# Side-chain replacements in a minibinder against an OsmC family protein

Target, an OsmC family protein from Cellulophaga: MNYSSAATAISRQGATIKIKQSTVAFGITAATATTLPNPAELFLGSLSACMLKNVERFSLLMDFTYTTAAITIEATRLEKPPRIDEIQYLLKIHSKDEHLNLSLLKKNIEKYGTIYNTVKEVCSITGVIEIVTE

Starting minibinder: GAVDPEYNLPVIRKNLDSMARLLERLMEIYGDYSAEEVVRRYRAEKDGLSDDEYIEFYIQLDSFIDEFMERYGR

Predicted structure:
């Protein structure tokens, strides 16, 4: 399977990523730093998407139901060279299904996530998965 | 990853049931029944397993799950 992405930037203005029929605006100037995502935030967002996609996939394969899943991810910027590390996530899954085995789900998400596996080669990733029953 | 069997035996036992269910779903979805015998053996023997046998089944079921995920992808 091959992946592709395209992006353009207009000097001192804005930038967009185009993937299929979707576009994502992102910030390349100080003027947009508080309103548009920066590249580090997009990087964390792609990891979030990987993990949520795998919650959906494994809900089918492990035969459990859930209503919503929400994830937050934080990371630390290091120096020399500038890089991301110390990624921490909190994944909340709203479900009352007794088939939902958190230990196995966590193992599967962390083992079979393409982006997860790529990122963990260079970053520490730790996190918690919680079931919210109400 | 490997789990310390002595400390996490209740977790391994619960995970084995969930892993067997996952393999049954994978076999049905993809029409590939290569794991049928190992799942059948686990379900027939699970109430009388020694600690070593739990670990052996865990390794076998995990290996089959790996093969299915590699073969059929995401």
């Amino acid at each position: 399977m091959n992946y592709s992405s395209a992006a353009t930037a207009i000097s001192r203005q804005g930038a967009t990523i185009k993937i299929k029929q979707s576009t994502v605006a992102f910030g390349i100037t100080a003027a947009t730093a508080t309103t548009l995502p920066n590249p580090a935030e997009l990087f964390l967002g792609s990891l979030s998407a990987c993990m949520l996609k795998n919650v959906e996939r494994f809900s089918l394969l492990m035969d459990f139901t859930y209503t919503t899943a929400a994830i937050t991810i934080e990371a630390t910027r290091l120096e020399k060279p500038p890089r991301i590390d110390e990624i921490q996530y909190l994944l909340k899954i709203h479900s009352k299904d007794e088939h939902l085995n958190l230990s196995l789900l966590k193992k599967n998400i962390e083992k079979y996530g393409t982006i997860y596996n790529t990122v963990k080669e260079v970053c520490s990733i730790t996190g918690v998965i919680e079931i919210v029953t109400e | 990853g490997a789990v310390d069997p002595e400390y996490n035996l209740p977790v391994i036992r619960k995970n084995l049931d969930s892993m067997a269910r996952l393999l049954e779903r994978l076999m049905e979805i993809y029409g590939d029944y290569s794991a049928e015998e190992v799942v059948r053996r686990y379900r027939a023997e699970k109430d009388g397993l020694s600690d070593d046998e739990y670990i052996e089944f865990y390794i076998q079921l995990d290996s089959f799950i790996d093969e299915f995920m590699e073969r059929y992808g995401r």

All structures and effects on binding described here are computed, and none has been tested by experiment.

## 1. Asn15Met

In the computational screen, Asn15Met is predicted to strengthen binding. Asn15, in the binder's first helix, hydrogen-bonds to target Asn101 and Ser103. Methionine instead lies against Ser103 and Leu104, while the backbone of binder Lys14 picks up a hydrogen bond to Asn101. The candidate thus appears to gain a nonpolar contact without abandoning its polar partner. It becomes the working design.

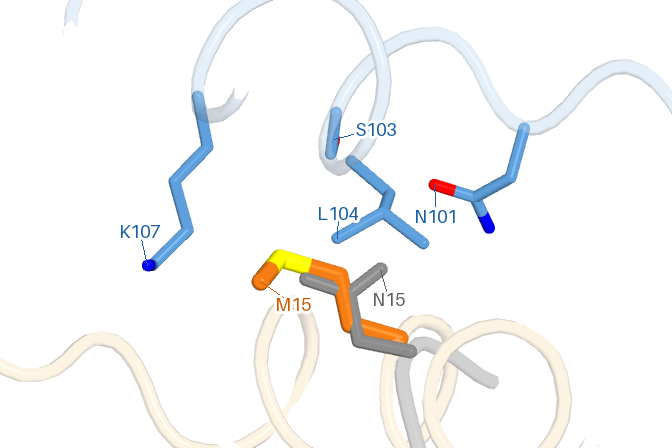
Asn15Met near target Asn101, Ser103, Leu104 and Lys107, with the old side chain in gray, the new one in orange and target residues in blue. Only one of the repeated predictions is pictured each time, with dashes for its possible hydrogen bonds; the text follows the consensus of the predictions, so the two can differ.

## 2. Asp62Glu + Asp66Pro

Relative to the working design, Asp62Glu + Asp66Pro makes the predicted interaction much weaker. Both aspartates lie in the binder's third helix: Asp62 forms salt bridges with target Lys107 and Lys111, and Asp66 pairs with Lys111 and hydrogen-bonds to Tyr112. The candidate has no reliable bound structure. Proline removes a charge and tends to disrupt helices, making it the likelier cause, but neither replacement is tested alone. Both are discarded.

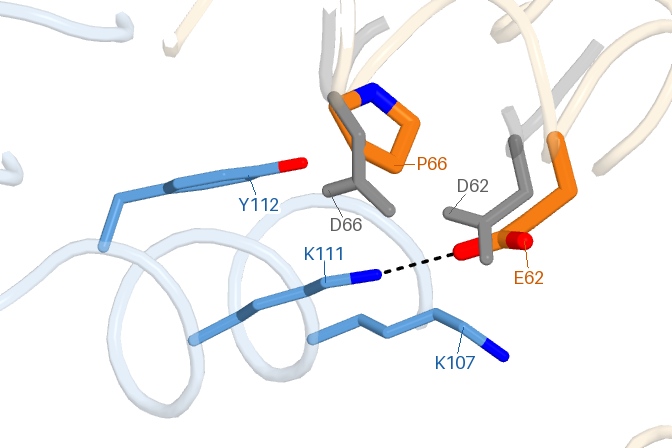
Asp62Glu + Asp66Pro with target Lys107, Lys111 and Tyr112.

## 3. Met19Phe

Met19Phe renders the binder far less potent in predicted binding. Met19, in the first helix, rests against target Leu104, and with phenylalanine there the complex cannot be modeled with confidence. Both side chains are hydrophobic, so shape is a plausible explanation: a rigid ring may not fit where a flexible chain does. Met19 stays.

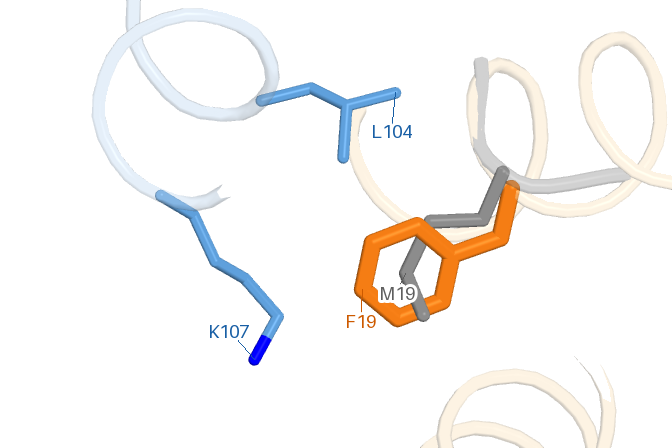
Met19Phe beside target Leu104 and Lys107.

## 4. Ser18Tyr + Arg21Glu

Once Ser18Tyr + Arg21Glu is in the sequence, affinity is expected to be lower. In the first helix, tyrosine extends the contact of Ser18 with target Asn101 to include His99. Glutamate keeps the hydrogen bond of Arg21 to His99, but loses its salt bridge to Asp63 and its bonds to the backbone of target Met62 and Asp63. The backbone bond from binder Lys14 to Asn101 also disappears.

Elsewhere, binder Tyr7 bonds to the backbone of target Ser103, and binder Glu6 pairs with Lys106 while approaching the like-charged Glu110. Reversing the charge near Asp63 probably costs more than these contacts return, although the tyrosine may share responsibility. The candidate is set aside.

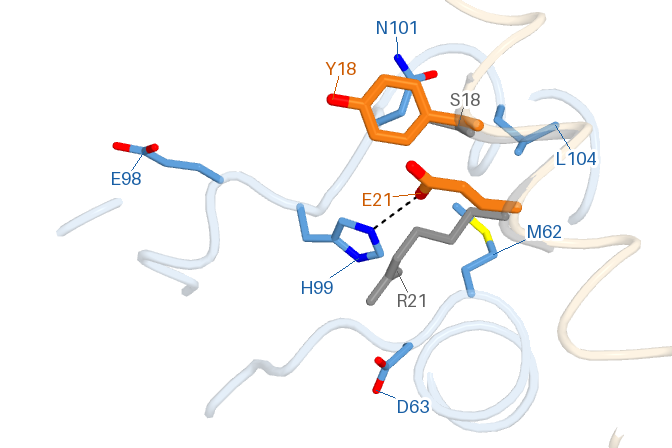
Ser18Tyr + Arg21Glu among target Met62, Asp63, Glu98, His99, Asn101 and Leu104.

## 5. Asp62Trp + Asp66Ser

The calculations indicate that Asp62Trp + Asp66Ser greatly weakens binding. Tryptophan lies against target Leu104, Lys107 and Lys111, and serine preserves the hydrogen bond to Tyr112, but the salt bridges of both aspartates are gone. Binder Tyr58 gains a hydrogen bond to Lys107, while binder Leu26 and Ile65 lose touch with target Leu61 and Tyr112, respectively. Added bulk seems a poor substitute for negative charge opposite two lysines, though the two replacements cannot be judged separately. The aspartates remain.

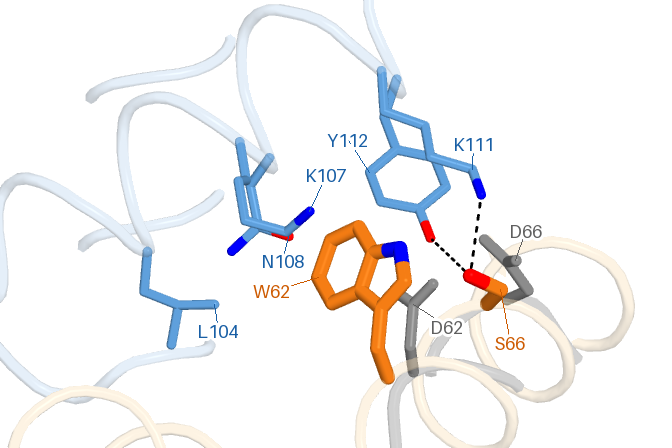
Asp62Trp + Asp66Ser facing target Leu104, Lys107, Asn108, Lys111 and Tyr112.

## 6. Arg13Lys

Compared with the working design, Arg13Lys makes the modeled interaction neither appreciably stronger nor weaker. The position is in the first helix, but neither side chain makes a lasting contact with the target. Little effect is to be expected from exchanging one positive residue for another there, and Arg13 is retained.

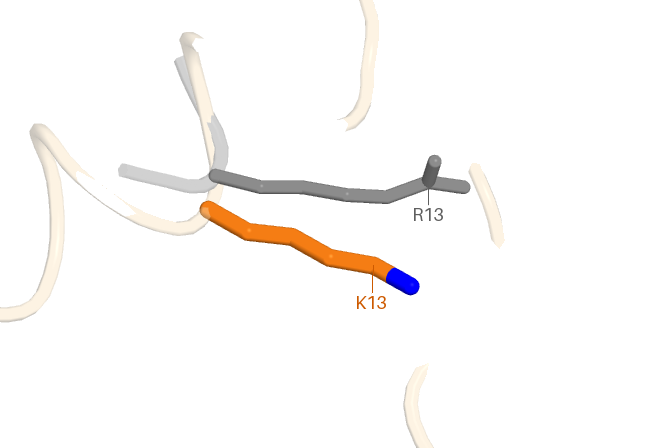
Arg13Lys, with no target residue close enough to be drawn.

## 7. Lys14Asn

Lys14Asn renders the binder more potent in predicted binding. Lys14 engages target Asn101 only through its backbone. Asparagine keeps that bond and adds one from its side chain, whose short amide can both donate and accept hydrogen bonds. This extra link is the likely source of the gain. The working design now carries Asn14 and Met15.

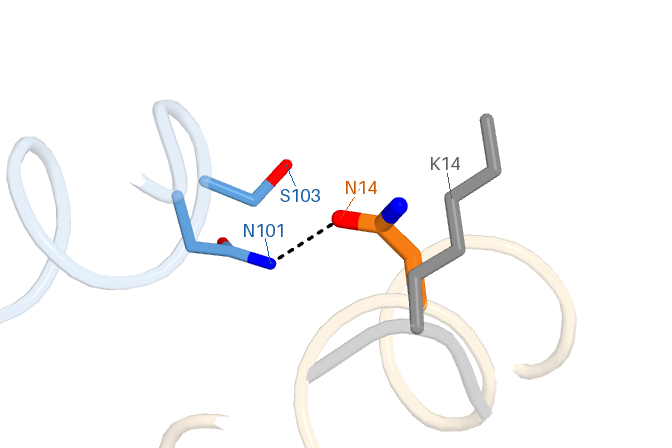
Lys14Asn next to target Asn101 and Ser103.

## 8. Asn8Gly + Leu26Met

With Asn8Gly + Leu26Met in place, computed affinity is higher. Position 8 lies in a binder loop and has no stable target contact before or after. In the first helix, Leu26 sits against target Leu61, whereas methionine only grazes it, and binder Met69 also loses contact with Leu61. The contacts do not explain the improvement, and neither replacement can be credited alone. Both enter the working design.

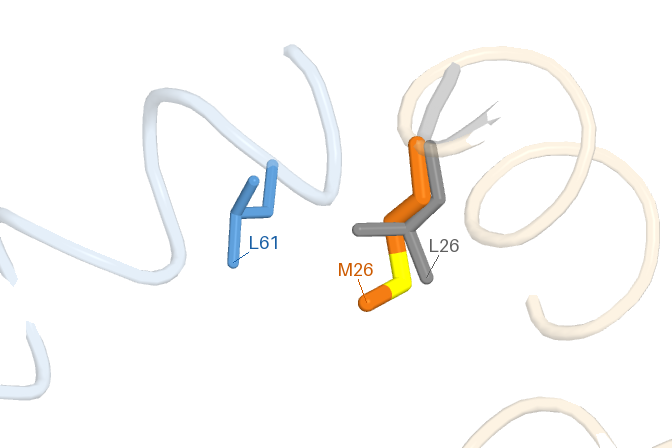
Leu26Met near target Leu61.

## 9. Asn14Glu + Met15Asn

In the screen, Asn14Glu + Met15Asn is predicted to weaken binding. Glutamate loses both hydrogen bonds that Asn14 makes to target Asn101 and scarcely reaches it. Asn15 recovers its original bonds to Asn101 and Ser103, but gives up the packing of Met15, which in the working design spans Ser103, Leu104 and Lys107.

Binder Tyr7 and Tyr58 also stop packing against Lys107, although Tyr58 now hydrogen-bonds to it and binder Arg21 gains bonds to the target backbone. The result is consistent with undoing the gains of candidates 1 and 7, and the working design is unchanged.

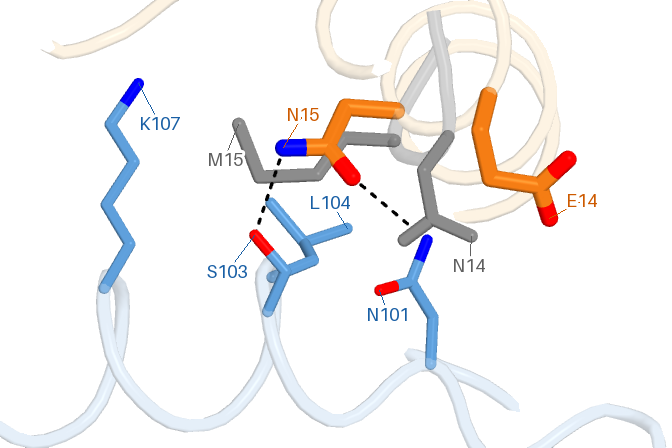
Asn14Glu + Met15Asn with target Asn101, Ser103, Leu104 and Lys107.

## 10. Met15Leu + Leu22Asn

Relative to the working design, Met15Leu + Leu22Asn makes the computed interaction much weaker. Leu15 still meets target Ser103 and Leu104 but not Lys107. Binder Tyr7 loses Lys107 too, and Asn14 loses its side-chain bond to Asn101.

Leu22, in the first helix, lies against the hydrophobic target residues Leu61 and Met62. Asparagine still touches Met62 and hydrogen-bonds to Asn108 and the Leu61 backbone, while binder Arg21 and Met69 each regain a contact. Burying a polar amide is costly, which may outweigh these additions, but the shorter reach at position 15 could also contribute. Neither replacement is kept.

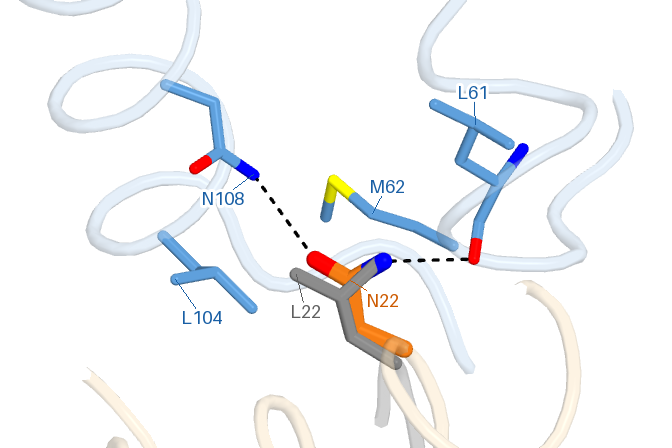
Leu22Asn among target Leu61, Met62, Leu104 and Asn108.

## 11. Asp47Pro

Asp47Pro renders the binder much less potent in predicted binding. Asp47 sits in a loop and has no persistent contact with the target, yet the candidate yields no dependable binding arrangement. Lost side-chain contacts cannot account for this. Proline restricts the backbone and may disturb how the loop positions the helices. Asp47 stays.

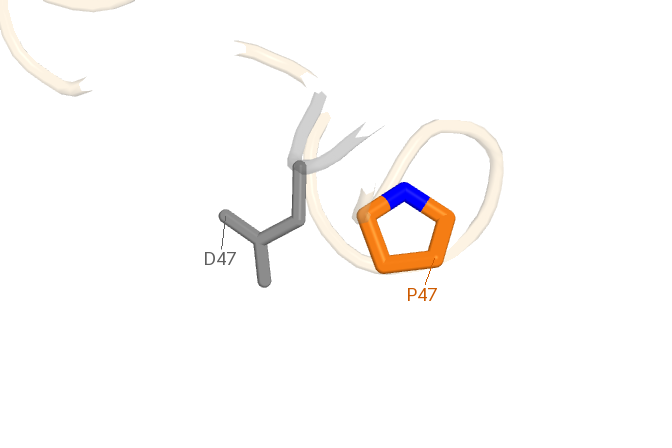
Asp47Pro overlaid on the earlier design's pose, with no target residue near enough to be drawn.

## 12. Met15Thr

Once Met15Thr is introduced, affinity is expected to fall. The short, branched threonine touches only target Leu104, losing Ser103 and Lys107. Binder Tyr7 and Tyr58 no longer rest on Lys107, and the Asn14 side chain loses its bond to Asn101. Together with the asparagine and leucine candidates, this suggests that the long nonpolar chain of methionine both covers the site and supports neighboring contacts. Met15 is retained.

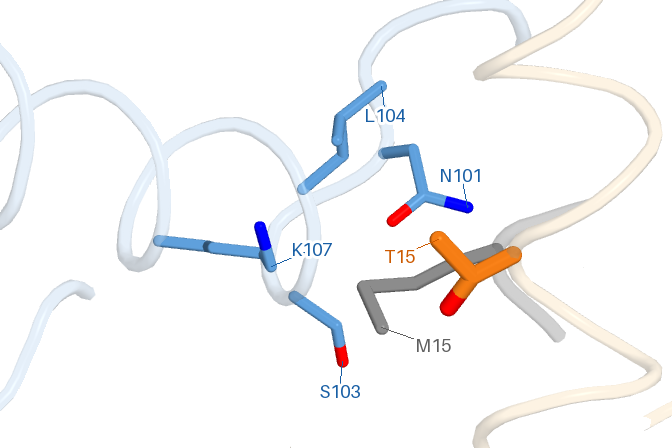
Met15Thr beside target Asn101, Ser103, Leu104 and Lys107.

## 13. Met19Trp

The calculations predict that Met19Trp weakens binding greatly. Tryptophan keeps the contact with target Leu104 and extends to Lys107, but binder Met15 and Tyr58 both lose their hold on that lysine. The large ring appears to crowd out its neighbors. As with phenylalanine, an aromatic side chain seems too bulky or rigid for this position, and the candidate is dropped.

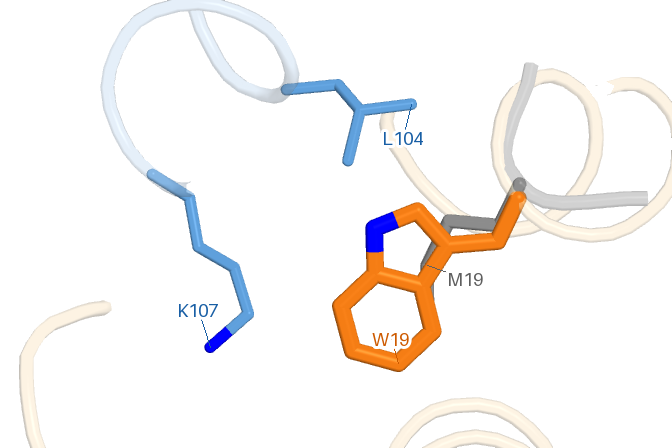
Met19Trp against target Leu104 and Lys107.

## 14. Phe64Gln

Against the working design, Phe64Gln leaves the modeled interaction about as strong as before. Although position 64 belongs to the third helix, neither residue engages the target consistently, which probably explains the tolerance. Binder Arg21 gains a hydrogen bond to the backbone of target Asp63 without evident benefit. Phe64 remains.

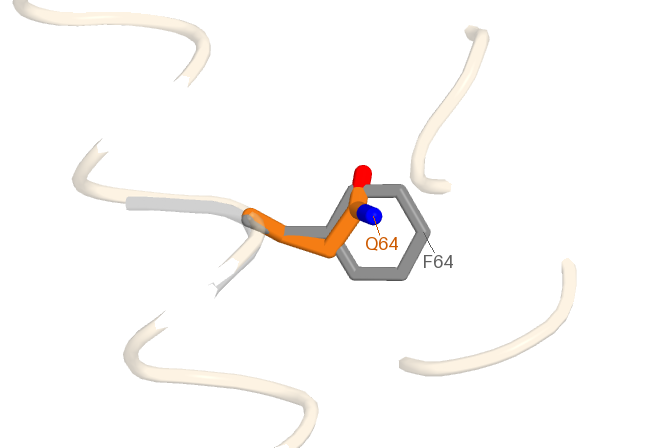
Phe64Gln, with no target residue within drawing range.

## 15. Arg13Lys

Arg13Lys, now made in the updated working design, renders the binder neither more nor less potent in predicted binding. Position 13 again has no lasting target contact. Binder Arg21 bonds to the backbone of target Asp63 and binder Arg74 touches target Met1, but neither contact brings a clear gain. The replacement is not adopted.

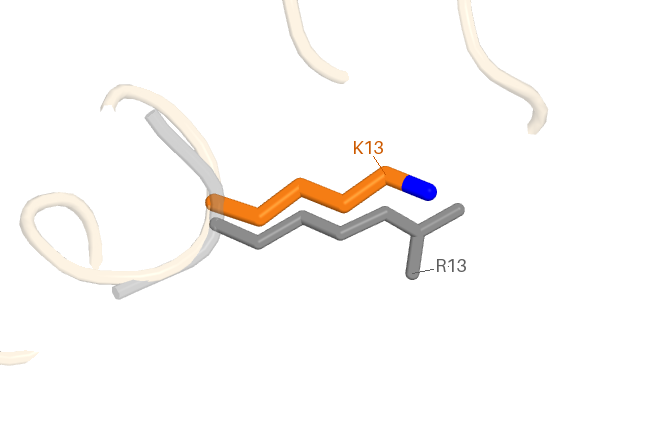
Arg13Lys, with no target residue nearby to be drawn.

## 16. Phe68Leu

With Phe68Leu in the sequence, predicted affinity is essentially unchanged. Neither side chain at this third-helix position maintains a target contact, and leucine preserves the hydrophobic character. Phe68 is kept.

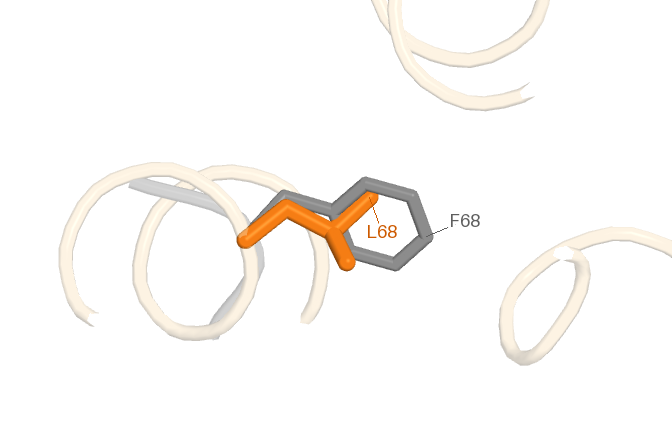
Phe68Leu, with no target residue close enough to appear.

## The resulting design

The best design is candidate 8, which carries Asn8Gly + Lys14Asn + Asn15Met + Leu26Met. It is predicted to bind far better than the starting minibinder, and its interface is modeled with confidence.

Final sequence: GAVDPEYGLPVIRNMLDSMARLLERMMEIYGDYSAEEVVRRYRAEKDGLSDDEYIEFYIQLDSFIDEFMERYGR

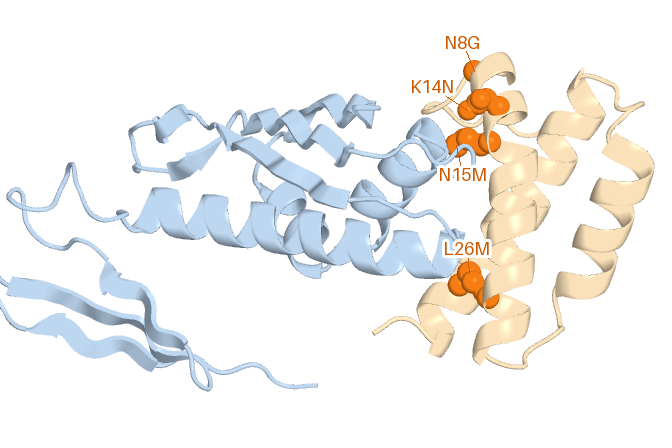
The whole final complex, with the target in pale blue, the binder in pale orange and side chains that differ from the start as orange spheres.

## What the predictions favor against this target

Along the binder's first helix, the predictions favor small polar residues at positions 14 and 18, where asparagine and serine hydrogen-bond to target Asn101. Positions 15 and 19 favor long, flexible, nonpolar side chains over target Leu104, with methionine the best tried at each. Met15 also shares target Lys107 with binder Tyr7 and Tyr58. Further along, Arg21 pairs with target Asp63 and bonds to His99, and hydrophobic Leu22 covers target Leu61 and Met62. Binder Arg25 and Tyr30 also lie against Leu61.

On the third helix, the modeled interface favors Asp62 and Asp66 opposite target Lys107 and Lys111, with nonpolar Ile65 against Tyr112 and Met69 against Phe58 and Tyr112. The evidence for positions 18, 21, 22, 62 and 66 comes from paired replacements, so their individual importance is less certain.

The predictions disfavor aromatic rings at position 19, shorter side chains at 15 and proline at loop position 47. They also argue against combinations that reverse the charge at 21, make 22 polar, remove the acidic pair at 62 and 66, or put proline in the third helix. Positions 13, 64 and 68 tolerate the replacements tried but show no predicted gain from them.